The starting design was a helical minibinder of 94 residues, set against a putative pterin-4-alpha-carbinolamine dehydratase from Paenibacillaceae. Its structures were computed, as was every judgment of whether a change raised, lowered or preserved binding; nothing was measured.

Target sequence: MGSQSVRLEPAVIDERLSELEGWERTDGQWIERVFRLNSFPAAIQWVNTIAEQAEVMNHHPRIVIDYKRVTVQLTTHDANGLTERDLFAARQFNARFETFG

Starting binder sequence: SLVEKELEKLLEEMLKKMEAIVEFYVKALRKAFSPKLRRAFRKEAEKIWDEAAAKIQELAKDPKIPRKYIQKANNIYLDNLDEFNLKVNEIKAQ

Here is the predicted structure of the unmutated complex.
Amino acid sequence: MGSQSVRLEPAVIDERLSELEGWERTDGQWIERVFRLNSFPAAIQWVNTIAEQAEVMNHHPRIVIDYKRVTVQLTTHDANGLTERDLFAARQFNARFETFG
Amino acid sequence: SLVEKELEKLLEEMLKKMEAIVEFYVKALRKAFSPKLRRAFRKEAEKIWDEAAAKIQELAKDPKIPRKYIQKANNIYLDNLDEFNLKVNEIKAQ
Repeated sequence: MGSQSVRLEPAVIDERLSELEGWERTDGQWIERVFRLNSFPAAIQWVNTIAEQAEVMNHHPRIVIDYKRVTVQLTTHDANGLTERDLFAARQFNARFETFG
Repeated sequence: SLVEKELEKLLEEMLKKMEAIVEFYVKALRKAFSPKLRRAFRKEAEKIWDEAAAKIQELAKDPKIPRKYIQKANNIYLDNLDEFNLKVNEIKAQ
């Protein structure tokens, strides 16, 4: 029974973020990480990797591409805030990045 | 195939383990007499969740494993973690 996501308290989020390299809470309802790539093609390839991972998790981020920088932002809309799905996604994106190019 | 049957068996074992972990740690949290002891139990449970997440990450790196099995593992992990958090919130409300 996991039909309804549990919104996490800000203090819980902050504690969990201390273990998630690069992720920051932006406004209480979102977390984000800026990934810096060595070239624009690498940034696009990273975006494709993010998309593949998002499909596997069935949880999709907001992605902003600014040349060599890729900002990935996570929230759970139906919880109006952050849930375990956001933290799990952040962890998975970090793991994929460790083995990226 | 034999590989797919082995993967399905591993997923079933994962589900059983995670359900048992939820039951065990919720029960331990209900019996904890102090906030300090409850924090200790929660942190121990979090280590087990971290280990499960790490195993899923290892599986996801292997391109030979069909993505549907990675998705099933993610669902098992997230569903059980959601249940754990819900029960922890019930304990805090009492």

The binder met the target with its second and third helices. On helix 2, K43 and D50 formed salt bridges with target E15 and R91. On helix 3, I70 and Q71 rested against target V56, while N74, Y77 and L78 gathered around target F88. Further along, D79 and D82 paired with target R85, N85 hydrogen-bonded to target E84, and L86 leaned on target V6. Each step made one substitution in the baseline, the best design up to that point.

Under R42Y, the binder's predicted affinity moved downward. R42, on helix 2, had only grazed target E15, and the tyrosine variant could not be placed reliably. So faint a contact does little to explain the loss.

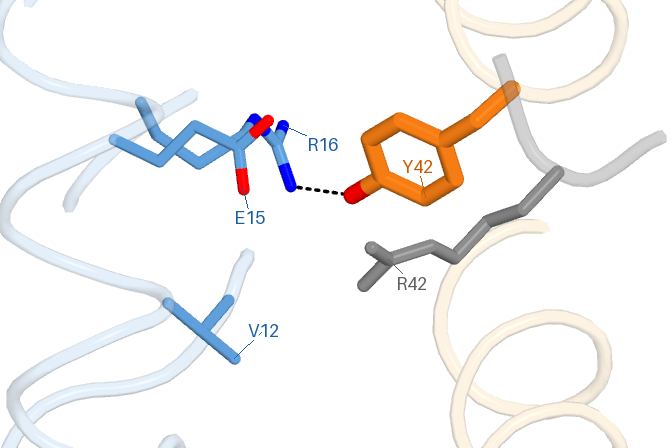
R42Y is shown near target V12, E15 and R16, with the old side chain gray, the new one orange and target residues blue. Here and below, any dashes link polar atoms that lie close in one sampled model; the text follows the consensus of the predictions, so the two can differ.

The L78E variant's engagement with the target likely faded. L78 had nestled against target E84, R85 and F88, and the variant's position was uncertain. A carboxylate here would replace a nonpolar contact with F88 and bring negative charge close to E84, both plausible costs.

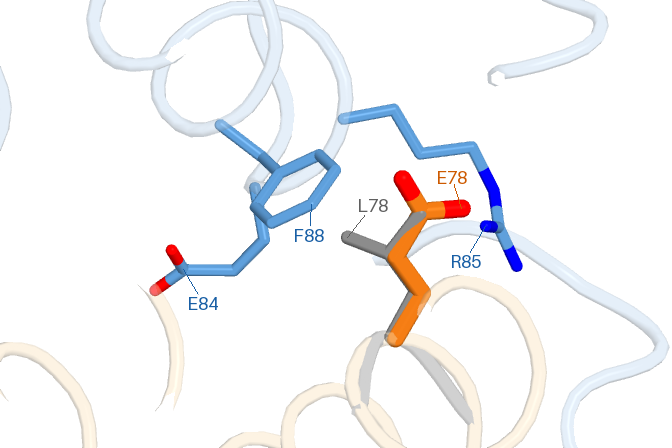
L78E is laid onto the earlier pose beside target E84, R85 and F88.

Swapped into the baseline, L86Q was predicted to impair binding. The leucine had covered V6 in a target loop, and no dependable arrangement emerged with glutamine. A polar amide is probably a poorer partner for valine's hydrocarbon side chain.

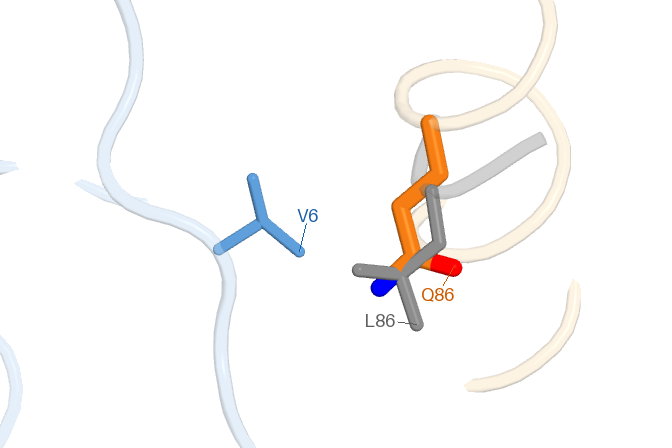
L86Q is shown with target V6.

With N85R, computed affinity dropped. Arginine might seem a natural replacement for an asparagine that hydrogen-bonded to target E84, but the modelled complex was unreliable. The longer side chain may not have fitted where the short amide did.

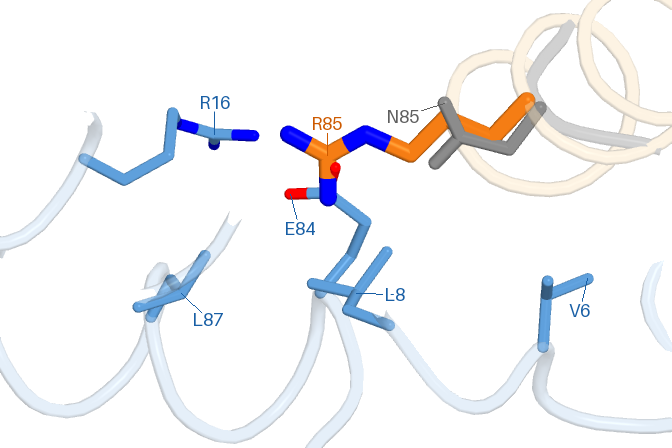
N85R is laid onto the earlier pose among target V6, L8, R16, E84 and L87.

The Y77R variant's hold on the target likely weakened. Y77 had lain against target F88, and the arginine variant had no well-defined placement. Trading an aromatic ring for a flexible, charged chain probably gave F88 a less suitable neighbor.

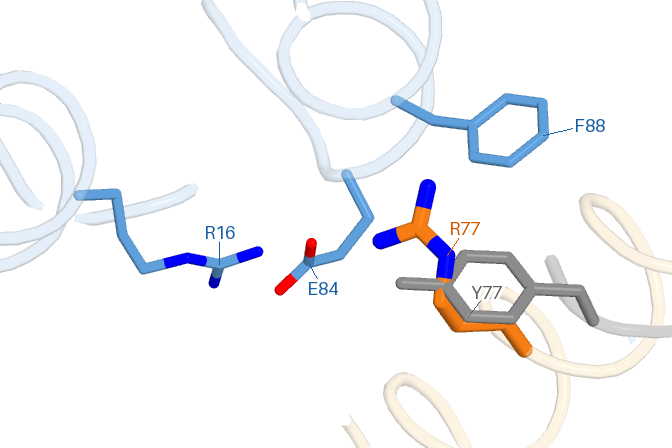
Y77R is laid onto the earlier pose near target R16, E84 and F88.

Introducing D82Q impaired modelled binding and left the docking in doubt. D82 had formed a salt bridge with target R85. Glutamine can hydrogen-bond but carries no charge, so losing that attraction is a reasonable explanation.

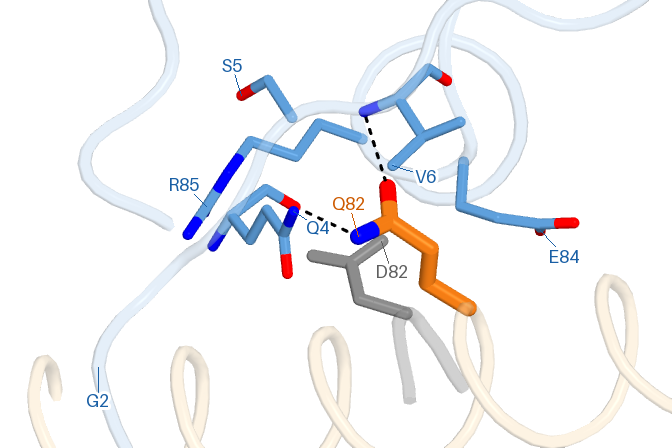
D82Q is shown with target G2, Q4, S5, V6, E84 and R85.

Under L78A, predicted affinity fell, again without a trustworthy model of the complex. Alanine adds no charge, but is too short to reproduce leucine's contacts with target E84, R85 and F88. Taken with L78E, this suggested that the position needed nonpolar bulk.

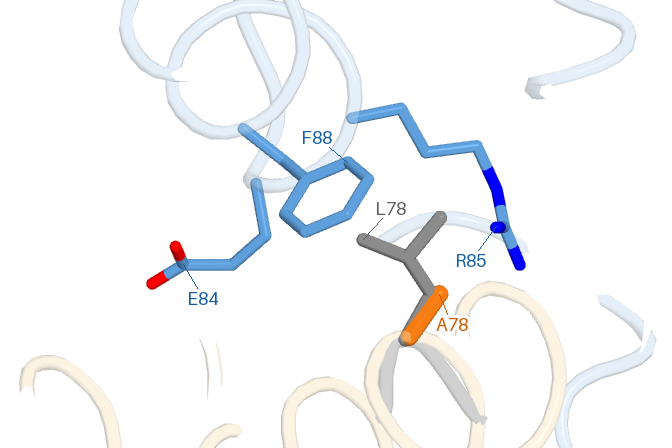
L78A is laid onto the earlier pose beside target E84, R85 and F88.

The P35E variant's engagement likely intensified, and it became the baseline. Neither proline nor glutamate at this helix 2 position touched the target consistently. Elsewhere, binder D50 gained a backbone hydrogen bond with target R91, and binder E46 no longer sat near the like-charged target E15. The benefit was presumably indirect, perhaps through a change in how the helix began.

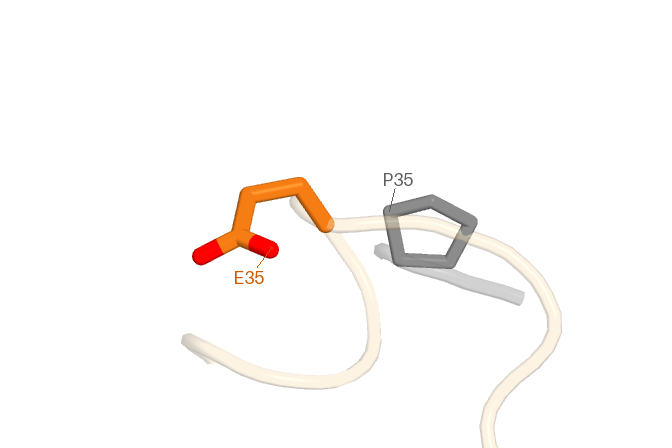
P35E is shown with no target residue close enough to draw.

Swapped into this new baseline, R42Y was predicted to impair binding severely. R42 now had no persistent target contact, yet replacing it again left the binder's placement unresolved. The contacts did not account for this result.

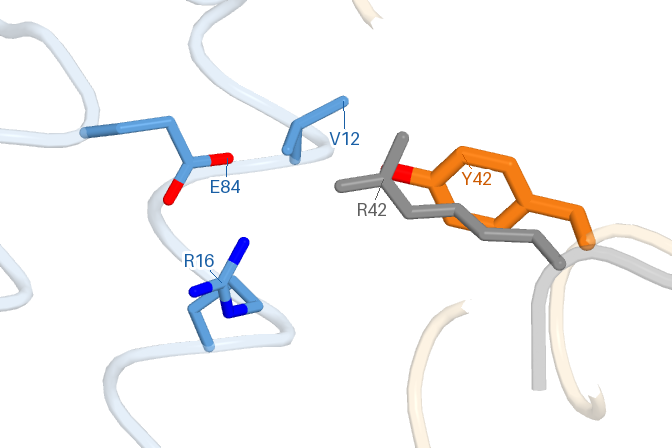
R42Y is shown near target V12, R16 and E84.

When L78E was tried alongside E35, computed affinity moved sharply downward. Leucine had still been resting on target E84, R85 and F88, and the glutamate variant again lacked a credible pose. Any attraction to R85 apparently could not make up for the lost nonpolar surface.

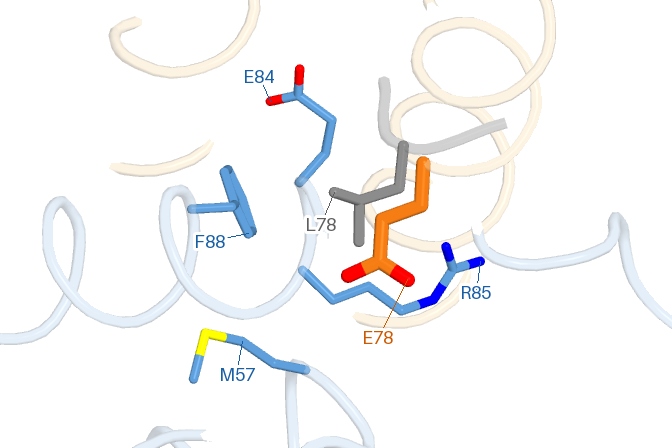
L78E is laid onto the earlier pose among target M57, E84, R85 and F88.

The L86E variant's engagement likely diminished, and its fit to the target was uncertain. Like glutamine before it, glutamate put a polar group where leucine had met target V6. Since both neutral and charged replacements fared worse, the common cost was probably the loss of hydrophobic contact.

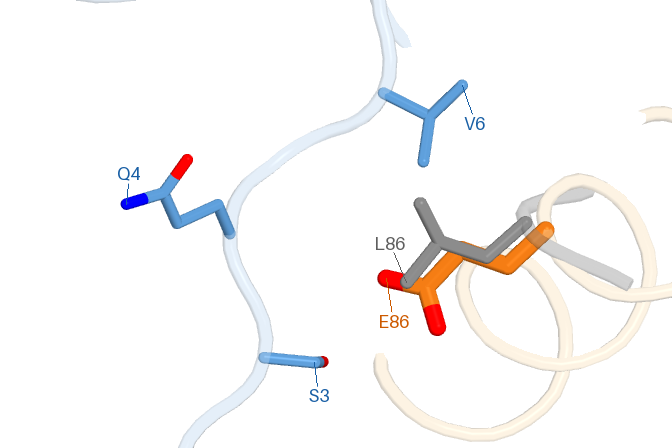
L86E is shown with target S3, Q4 and V6.

Placed in the baseline, L81A boosted predicted binding greatly and was carried forward. Alanine kept leucine's contact with target E84. Meanwhile, binder E46 gained a salt bridge with target R16, binder A53 reached target F88, and binder Q57 exchanged its packing against target Q92 for a hydrogen bond. Removing bulk beside the charged E84 may have let the helices settle more favorably.

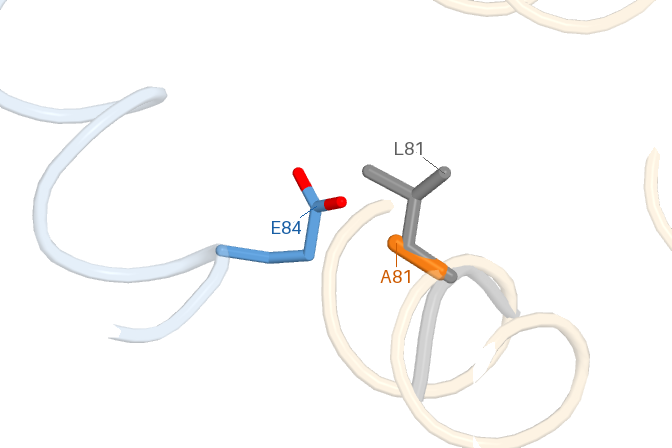
L81A is shown with target E84.

Under W49Y, modelled affinity declined. The tryptophan on helix 2 had brushed target R16 and E84, whereas tyrosine made no lasting contact. Binder Q57 shifted its packing from target R96 to Q92, and binder E46 again approached target E15. The larger ring may have helped position the helix, though its own light contacts offered little evidence.

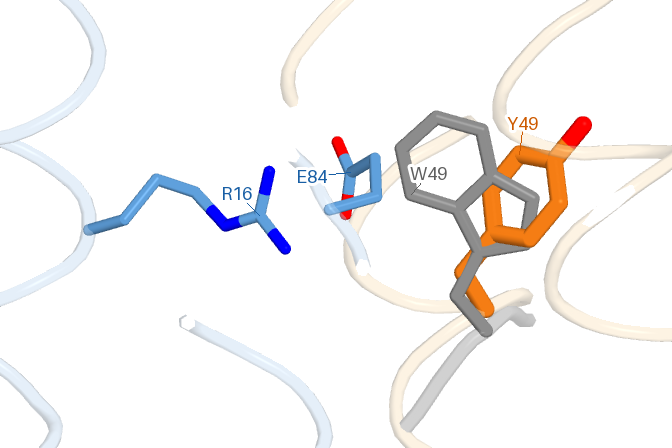
W49Y is shown with target R16 and E84.

With A81 now in place, the R42Y variant's engagement likely faded markedly. In this baseline R42 formed a salt bridge with target E84, despite lying near the positive target R16. Tyrosine merely skimmed target V12 and R16, binder D50 lost its backbone hydrogen bond with target R91, and binder E46 drew near target E15. The missing salt bridge may have contributed, but cannot be the whole reason, since R42Y had also fared worse when that bridge was absent.

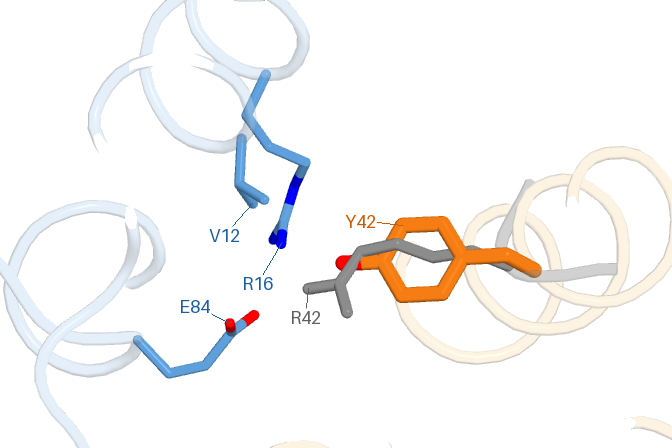
R42Y is shown beside target V12, R16 and E84.

Swapped into the baseline, R38I strongly boosted computed binding and was kept. Neither residue held a regular target contact, but the rest of helix 2 changed partners. Binder R42 came to rest against target R16, while binder E46 gave up its salt bridge with R16 and packed against target R91. Binder D50 escaped the like charge of target E19 but lost its backbone hydrogen bond with R91, and binder E35 came near the negative target E15. These mixed changes suggested an indirect effect on the helix's seating without revealing a single cause.

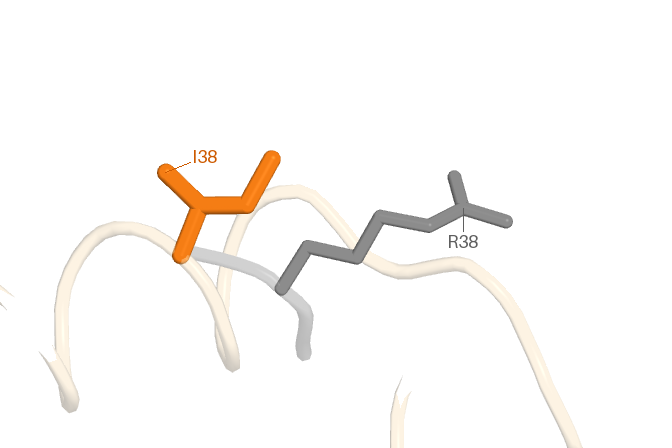
R38I is shown with the old binder laid onto the new pose and no target residue close enough to draw.

Under N74M, predicted affinity stayed about level, and the baseline was unchanged. Methionine preserved asparagine's contact with target F88 and also reached target M57. However, binder W49 lost touch with target Q92, binder I70 left target V56, and binder Q71 lost its hydrogen bond to the backbone of target E55. The added nonpolar contact seemed to be offset by those losses.

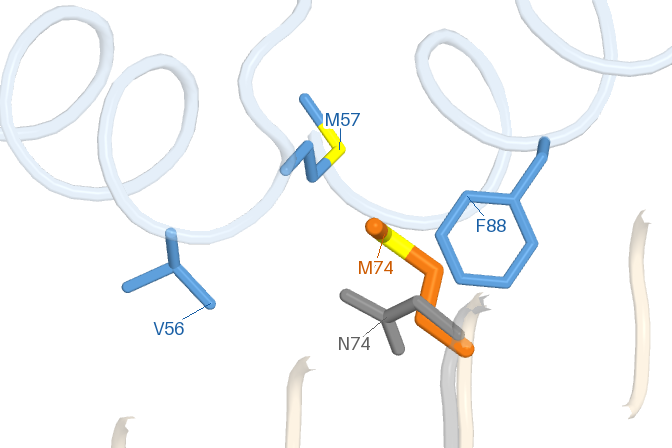
N74M is shown with target V56, M57 and F88.

The E46R variant's engagement likely fell steeply. E46 had both packed against target R91 and formed a salt bridge with it. Arginine instead lay against target R16, bringing positive charges together, and the binder shifted. Binder D50 and A53 gained contacts with R91, but D50 also returned toward target E19, and binder R39 lost its salt bridge with target E15. Charge reversal probably turned an attraction into a repulsion.

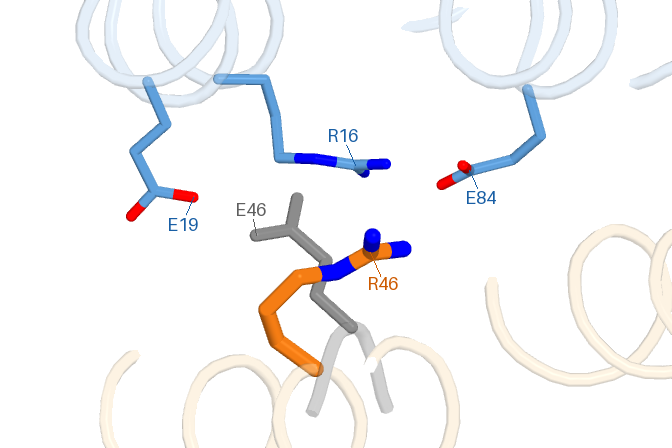
E46R is shown near target R16, E19 and E84, with the old binder laid onto the new pose.

The best design overall was P35E/R38I/L81A. It was predicted to bind far better than the start, and its interface was modelled with confidence.

Final binder sequence: SLVEKELEKLLEEMLKKMEAIVEFYVKALRKAFSEKLIRAFRKEAEKIWDEAAAKIQELAKDPKIPRKYIQKANNIYLDNADEFNLKVNEIKAQ

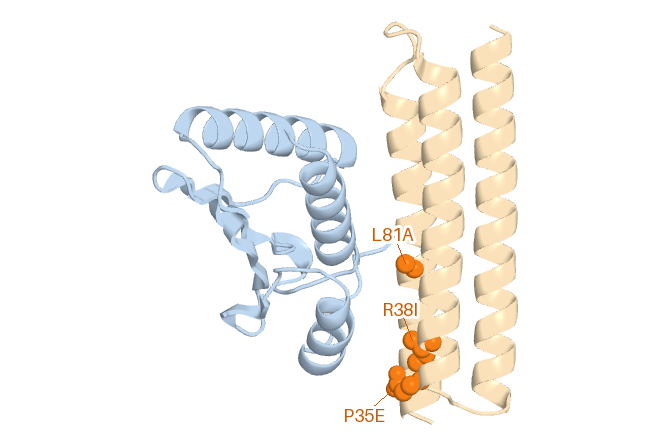
The final complex is shown with the target pale blue, the binder pale orange and the substituted side chains as orange spheres.

The predictions favored a binder that covered target F88 with substantial nonpolar and aromatic side chains: leucine at 78, tyrosine at 77 and tryptophan at 49. Position 74 accepted either asparagine or methionine. On either side, binder L86 and D82 met target V6, while binder R67, I70 and Q71 met target V56, with Q71 also hydrogen-bonding to the target backbone. Beside target E84, a small alanine at 81 and a short, hydrogen-bonding asparagine at 85 were preferred.

Along helix 2, the models favored complementary charges, with binder E46 and D50 facing target R91 and binder R39 facing target E15. They also preferred E35 and I38, although both substitutions seemed to act indirectly. The changes they disfavored were shrinking or charging L78, making L86 polar, replacing D82 with a neutral amide, putting arginine at 46, 77 or 85, and putting tyrosine at 42 or 49.